Side-chain swaps in a minibinder against molybdopterin adenylyltransferase

The starting design is a 79-residue helical minibinder that lays its second, third and fourth helices against a largely helical face of bacterial molybdopterin adenylyltransferase. All structures and binding effects here are computed, and none has been measured.

Target: MKYFVLTLSDKGFKGEREDISGKVIQELMNKINGKLVGYKILPDDEKLIENELNSLVKKDIDVILTTGGTGLTPRDVTPEATLKVIERRIYGMEIAMIVEALKHTPHGMLSRAIVGIANKTLIINLPGSPKAVKENLNVLLPAIPHAVEKIKGSNVECGK

Starting design: GIKELIRQIIEALEALQEAATERRRQRFARLLRQFLMQYKEPEFMRKLGAVVWDGFMNIDDNRRFFSNLKDLFEELLAQ

Modelled complex:
């Protein structure tokens, strides 16, 4: 399956911070035989993110994984940009990430991460920290291959 | 107490079934976090995991997901 990594970071875009989270995503996606087809860092700018996502979903890309911009500050705009692009939302995956995050931190950080579908592409928002990316993406890894197959045209529910 | 939190979760899930807005999703997420900080009984956690897995297998049916969650919490409240 083909995937693209989009990092949202003002400092990463300026070259002032190494994108460790983007590397963690690649390590995890290798476990499900993901093929990285592109990588980009953008500033935390809603319109730039929206435009990039709109462009990417027109390409032959199965999964877009974003990292960063999911918190509560005014610069955290990735969910808003993502909501303007997706056609359907997958609440089960969003809630699974929340349940997983609570196993690792009793403080329970609010994440506004979106998981949804645009055209034939799955878009997954991930947090900015490498540790949180690992925790959240690990819970989704078993489901991503099935979701990609279902989005591509398999409308048959697998046995449950 | 814990029963009042469960009632609020059921109400939040009913609201999501009616119209899934970001505000309603965030309220449910906050309540779920509060609940899981204080309630992790093994049988309940197993059932919760099964509902989440069913949501993975039925990604195009959010109403089913919210309904299954609501049923789970209604069952817990009745105990």
């Amino acid at each position: 399956m083909k995937y693209f990594v989009l990092t949202l970071s003002d400092k990463g875009f300026k070259g002032e911070r190494e994108d460790i989270s983007g590397k963690v995503i690649q390590e995890l996606m290798n476990k499900i035989n993901g093929k990285l087809v592109g990588y980009k860092i953008l500033p935390d700018d809603e319109k730039l993110i929206e435009n990039e996502l709109n462009s990417l979903v027109k390409k032959d890309i199965d999964v877009i994984l974003t990292t960063g911009g999911t918190g509560l500050t005014p610069r955290d705009v990735t969910p808003e940009a993502t909501l303007k692009v997706i056609e359907r939302r997958i609440y089960g995956m969003e809630i699974a990430m929340i349940v997983e995050a609570l196993k690792h931190t009793p403080h329970g950080m609010l994440s506004r991460a979106i998981v949804g579908i645009a055209n034939k592409t799955l878009i997954i928002n991930l947090p900015g920290s490498p540790k949180a990316v690992k925790e959240n993406l690990n819970v989704l890894l078993p489901a991503i291959p099935h979701a990609v197959e279902k989005i591509k045209g398999s409308n048959v529910e697998c046995g449950k | 107490g814990i029963k009042e939190l469960i009632r609020q979760i059921i109400e939040a899930l009913e609201a999501l079934q009616e119209a899934a807005t970001e505000r309603r999703r965030q309220r449910f997420a906050r309540l779920l976090r509060q609940f899981l900080m204080q309630y992790k009984e093994p049988e309940f956690m197993r059932k919760l995991g099964a509902v989440v897995w069913d949501g993975f297998m039925n990604i195009d049916d959010n109403r089913r997901f919210f309904s299954n969650l609501k049923d789970l919490f209604e069952e817990l409240l009745a105990q």

Binder helix 2 runs from target Arg89 and Tyr91 past Ile95 to Leu102 and Pro106. Helix 3 sets Phe56 among target Met93, Ala96, Leu140 and Ala143, while helix 4 covers target Tyr91. Every swap is in the binder. Each variant is compared with the baseline, the best design so far, which begins as the starting design.

1. How does R25K change binding to the target? Prediction: It erodes binding. Binder Arg25 lies against target Tyr91, forms a salt bridge with Glu94 and hydrogen-bonds to the Ala113 backbone. The lysine variant cannot be placed reliably. Lysine keeps the charge but may be a poor substitute for arginine's broad, flat end.

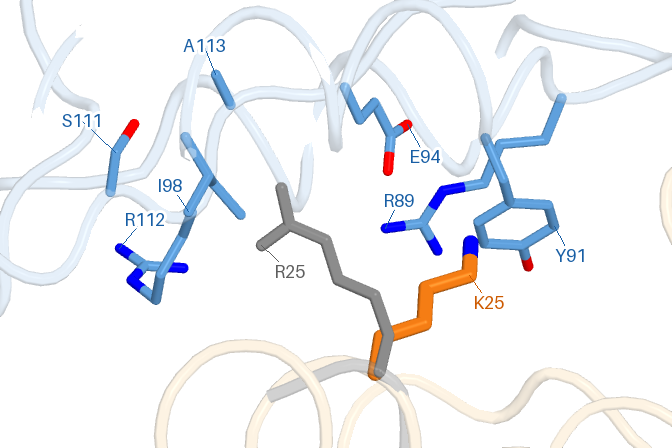
R25K overlaid on the baseline pose near target Arg89, Tyr91, Glu94 and Ala113, with the old side chain gray, the new one orange and target residues blue. Only one of the repeated predictions is pictured each time, with dashes for its possible hydrogen bonds; the text counts only contacts that most of the models share.

2. Does the E22D variant lose or gain affinity relative to the baseline? Prediction: It loses affinity. Binder Glu22 makes a salt bridge with target Arg89, and with aspartate no dependable binding arrangement emerges. The shorter acid may reach its partner less easily in this design, where binder Arg25 also sits near that positive charge.

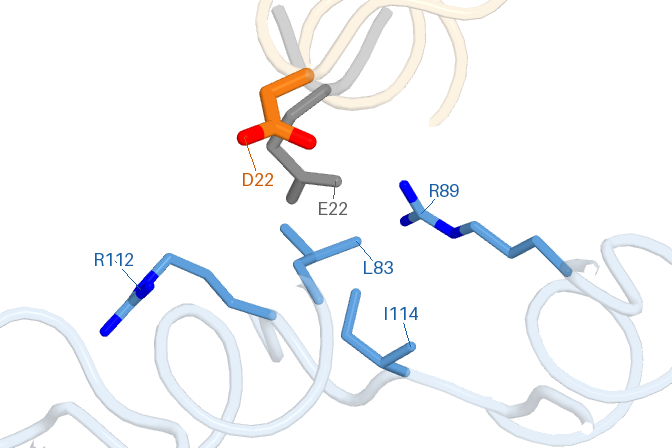
E22D overlaid on the baseline pose, with target Leu83, Arg89 and Arg112.

3. Would E22Q be preferred over the baseline for engaging the target? Prediction: No, the baseline binds better. Glutamine keeps the length of binder Glu22 but lacks the charge that pairs with target Arg89. Losing that attraction is a plausible cause, though the variant's pose is uncertain.

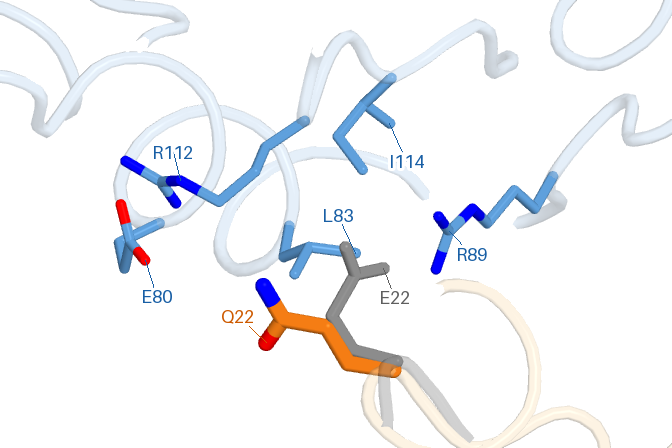
E22Q overlaid on the baseline pose, with target Glu80, Arg89 and Arg112.

4. Imagine a binder that differs from the baseline only by F28Y and F56Y. How would its affinity compare? Prediction: Lower affinity. Binder Phe28 rests on target Ile95, and binder Phe56 occupies the nonpolar patch around target Met93 and Leu140. Burying hydroxyls there could be costly, but the variant has no trustworthy pose and neither swap is tested alone.

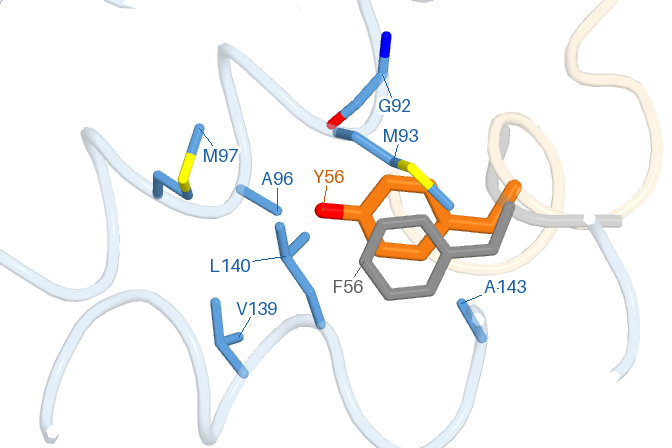
F56Y overlaid on the baseline pose, among target Met93, Ala96, Leu140 and Ala143.

5. What do E22D and R25Y together do to binding? Prediction: They boost it greatly. Binder Asp22 keeps the salt bridge to target Arg89. Binder Tyr25 spreads over target Arg89, Tyr91, Glu94 and Ile95, and a hydrogen bond to Glu94 replaces the old salt bridge. Binder Arg33 also gains a hydrogen bond to the target's Ser111 backbone. Since E22D alone fares worse, the gain points to tyrosine, which probably packs better while removing repulsion from target Arg89. Both swaps enter the baseline.

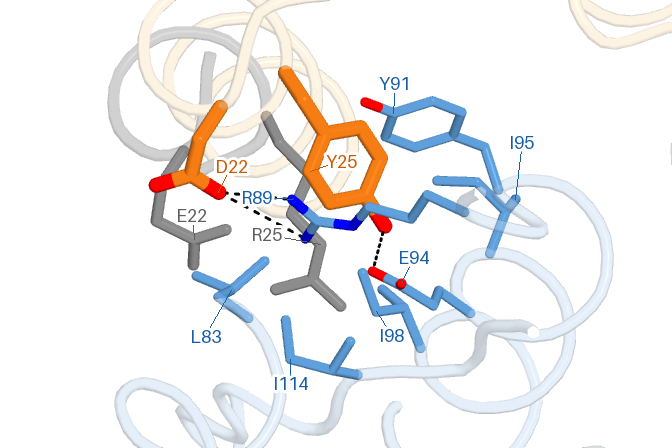
R25Y and E22D with target Arg89, Tyr91, Glu94 and Ile95.

6. Is affinity gained or lost with Y25H? Prediction: Much is lost. Binder His25 still hydrogen-bonds to target Glu94 and touches Tyr91 and Ile95, but lacks tyrosine's packing against Arg89 and Glu94. The larger ring's coverage seems to supply something the hydrogen bond alone cannot.

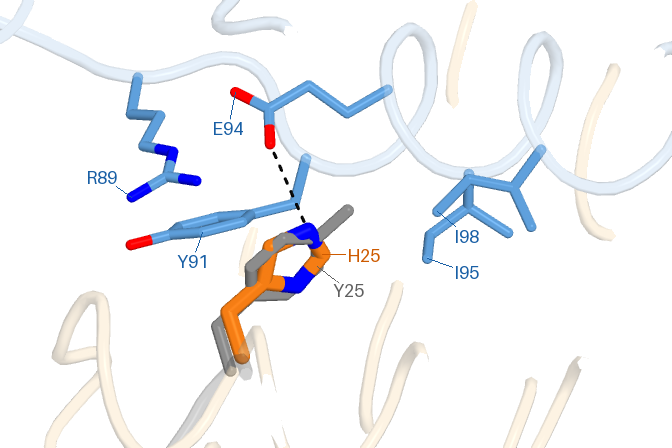
Y25H with target Arg89, Tyr91, Glu94 and Ile95.

7. Would L48V be favored over the baseline? Prediction: Yes, it binds better. Leucine and valine both contact target Val99, and the backbone of binder Met57 loses its hydrogen bond to target His146. These contacts do not explain the improvement. L48V is carried forward.

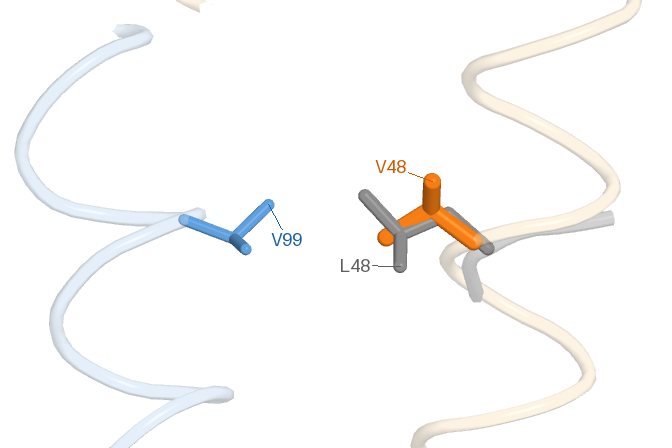
L48V beside target Val99.

8. Suppose the baseline takes L36R and I59L. How would affinity compare? Prediction: Far lower. Binder Arg36 still meets target Leu102, but brings charge to a nonpolar contact. Binder Leu59 keeps target Lys150 while losing isoleucine's contacts with Ile90 and Ala147. Among other shifts, binder Tyr25 and Asn62 lose hydrogen bonds to target Glu94 and Tyr91, respectively. Either swap could be responsible.

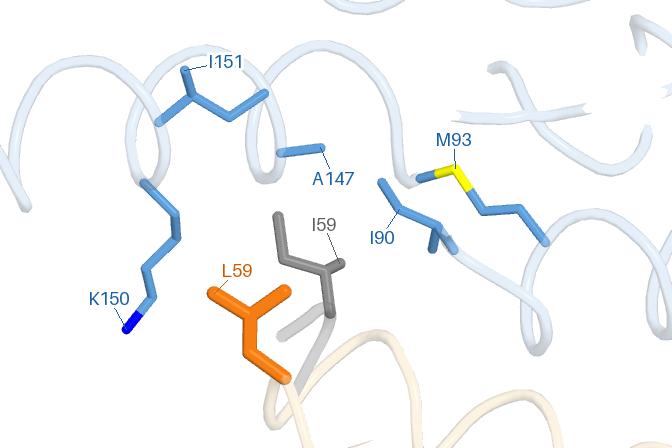
I59L with target Ile90, Ala147, Lys150 and Ile151.

9. How does L32A affect binding? Prediction: It weakens binding. Binder Leu32 leans on target Ile95, whereas alanine makes no lasting contact, and binder Tyr25 loses its hydrogen bond to target Glu94. A methyl group may leave this nonpolar part of the interface underfilled.

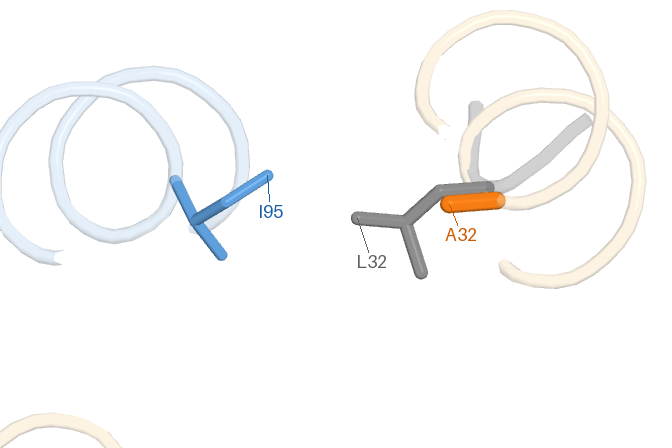
L32A beside target Ile95.

10. Does L36Y raise or lower affinity? Prediction: It lowers affinity sharply. Tyrosine contacts target Leu102 just as leucine does, but binder Arg33 loses its hydrogen bond to the target's Ser111 backbone. The bulkier ring may disturb its neighbors, although the contacts only partly account for so large a drop.

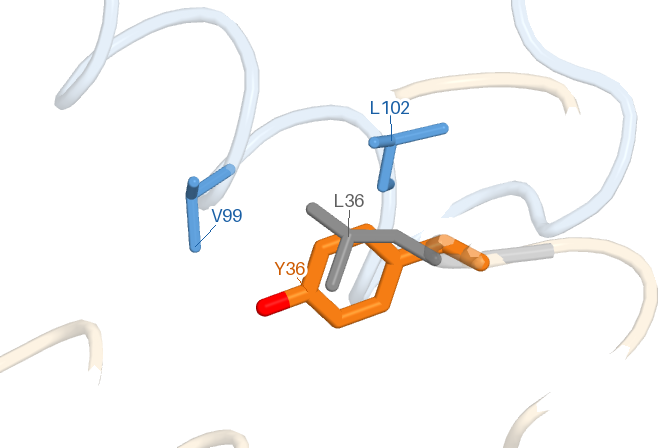
L36Y with target Val99 and Leu102.

11. Would A20E engage the target better than the baseline does? Prediction: No, they bind about equally. Alanine and glutamate both sit against target Tyr91, so this loop position appears to tolerate a longer, charged side chain. New contacts from binder Arg33 and Met37 to target Met109 bring no evident benefit. The baseline keeps Ala20.

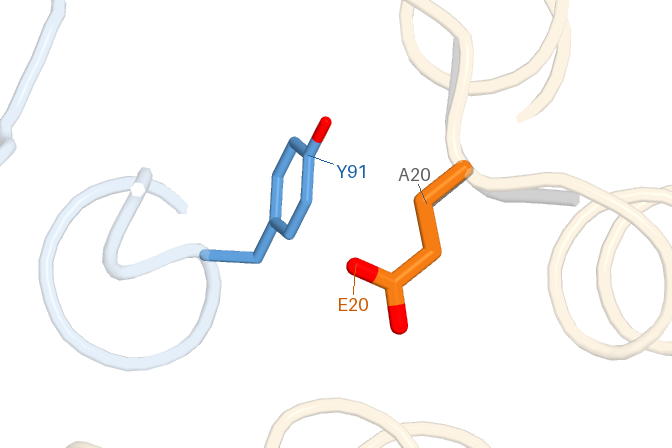
A20E beside target Tyr91.

12. Picture the baseline with F28I and V48E. Where would its affinity stand? Prediction: Far below the baseline's. Binder Phe28 and Val48 contact target Ile95 and Val99, respectively, and the variant finds no convincing pose. Removing a ring and placing an acid beside a nonpolar residue could each hurt, but their effects cannot be separated.

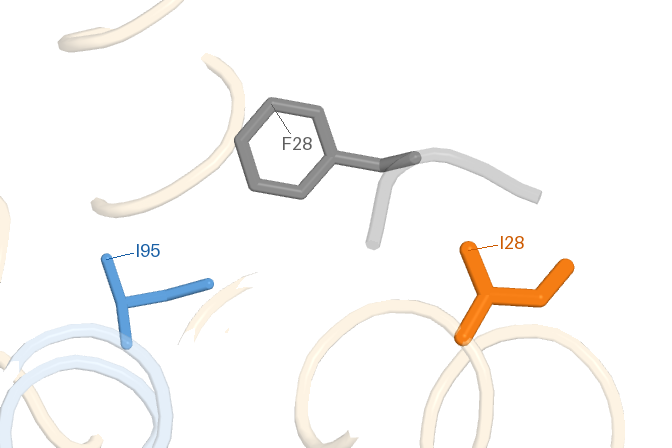
F28I overlaid on the baseline pose, beside target Ile95.

13. How do Y25R and Q26D change binding? Prediction: They erode it severely. Binder Arg25 recovers the salt bridge to target Glu94, but loses Ile95 and again puts positive charge near Arg89. Binder Gln26 only grazes target Arg89, and aspartate there has no consistent partner. Variant 5 makes the loss of tyrosine the likelier cause, though Q26D may contribute.

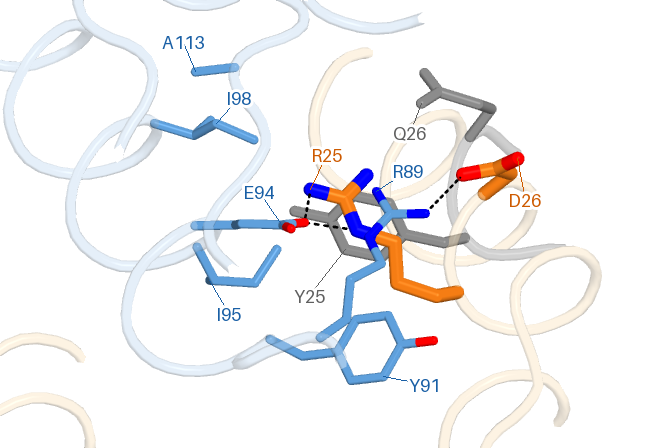
Y25R and Q26D with target Arg89, Tyr91, Glu94 and Ile95.

14. Does the N62G variant gain or lose affinity? Prediction: It loses a great deal. Binder Asn62 hydrogen-bonds to the backbone of target Arg89 and Tyr91 and nestles against Tyr91, which glycine merely brushes. New contacts from binder Arg33 to target Met109 do not compensate. The amide probably anchors helix 4, and glycine may also loosen that helix.

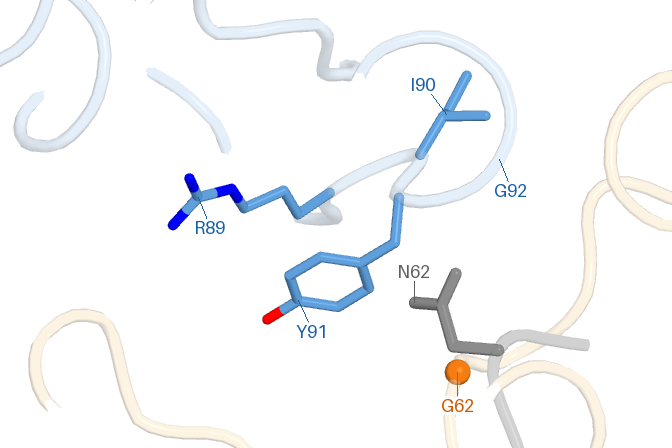
N62G with target Arg89, Ile90, Tyr91 and Gly92.

15. Would a variant with A20K and M37I be preferred to the baseline? Prediction: No, neither binds noticeably better. Binder Lys20 keeps only a trace of alanine's contact with target Tyr91. Binder Ile37 trades methionine's contact with target His107 for glancing ones with Leu102 and Pro106. Both positions seem forgiving, unless the effects cancel. Neither swap is kept.

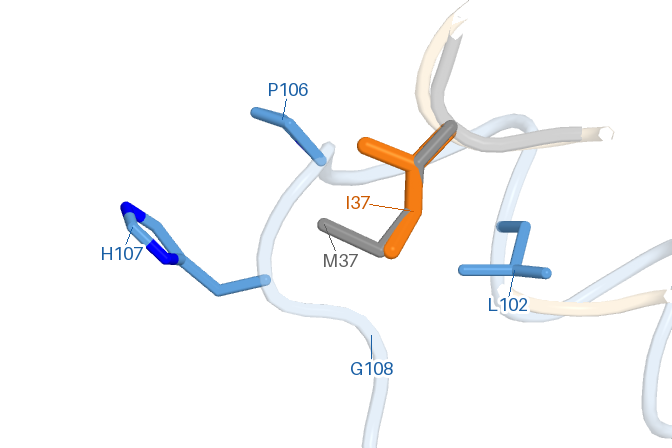
M37I with target Leu102, Pro106 and His107.

16. Imagine changing the baseline only by F56M. How would affinity compare? Prediction: Higher affinity. Binder Met56 meets the same target residues as phenylalanine: Met93, Ala96, Leu140 and Ala143. Binder Met57 now contacts target Ala143 and regains its backbone hydrogen bond to His146. A flexible nonpolar chain may fit this patch better than a rigid ring and let the helix settle. F56M joins the baseline.

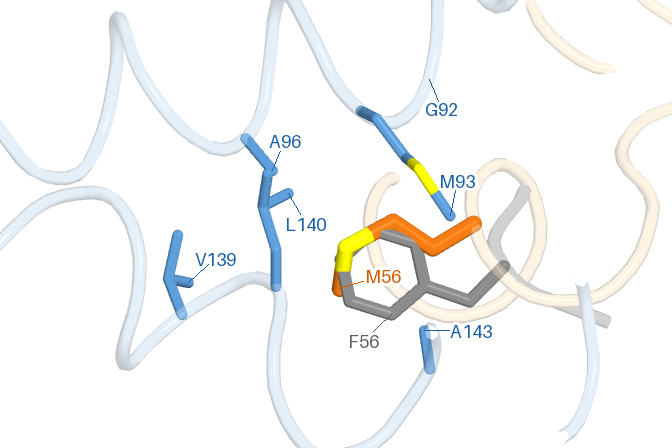
F56M among target Met93, Ala96, Leu140 and Ala143.

17. What does F65T do to binding? Prediction: It leaves binding about as it is. Binder Phe65 covers target Tyr91, Gly92 and Ile95, while threonine only skims the latter two. Binder Asp22 and Leu36 pick up target Leu83 and Val99, respectively, perhaps compensating. Binder Tyr25 loses its hydrogen bond to target Glu94, and binder Leu32 leaves target Ile95, so those same losses may not fully explain variant 9. The baseline keeps Phe65.

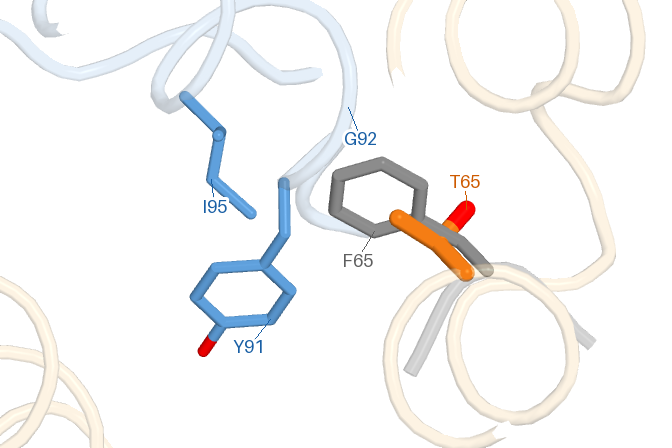
F65T with target Tyr91, Gly92 and Ile95.

The best design overall is variant 16, which carries E22D, R25Y, L48V and F56M. Its interface is modelled with confidence, and it is predicted to bind far better than the starting design.

Final design: GIKELIRQIIEALEALQEAATDRRYQRFARLLRQFLMQYKEPEFMRKVGAVVWDGMMNIDDNRRFFSNLKDLFEELLAQ

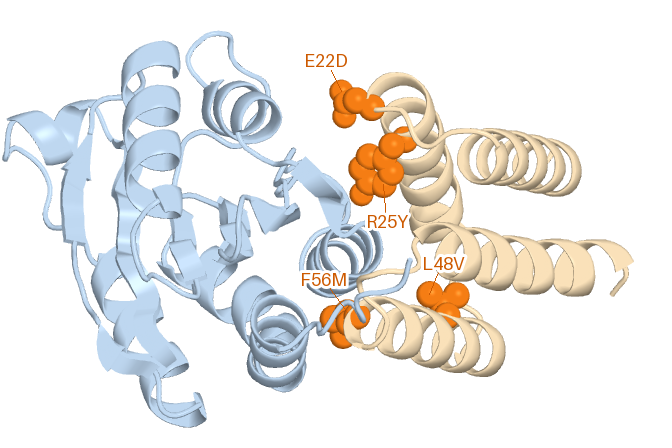
The whole final complex, with the target pale blue, the binder pale orange and the E22D, R25Y, L48V and F56M side chains as orange spheres.

Around target Arg89, Tyr91 and Glu94, the predictions favor a broad, neutral tyrosine at binder position 25, an acid at 22 (aspartate when paired with that tyrosine), and asparagine at 62 to bond with the target backbone. Along target Ile95, Val99 and Leu102, they favor nonpolar binder residues: leucine at 32, valine at 48 and leucine at 36. Methionine at binder position 56 suits the patch between target Met93 and Ala143. Binder Phe28 and Ile59 are reasonable to keep, though each is changed only alongside another swap, while positions 20, 37 and 65 appear more tolerant. In the binder, the predictions argue against positive charge or a smaller ring at 25, a neutral amide at 22, trimming the side chain at 32 or 62, and a bulky tyrosine at 36.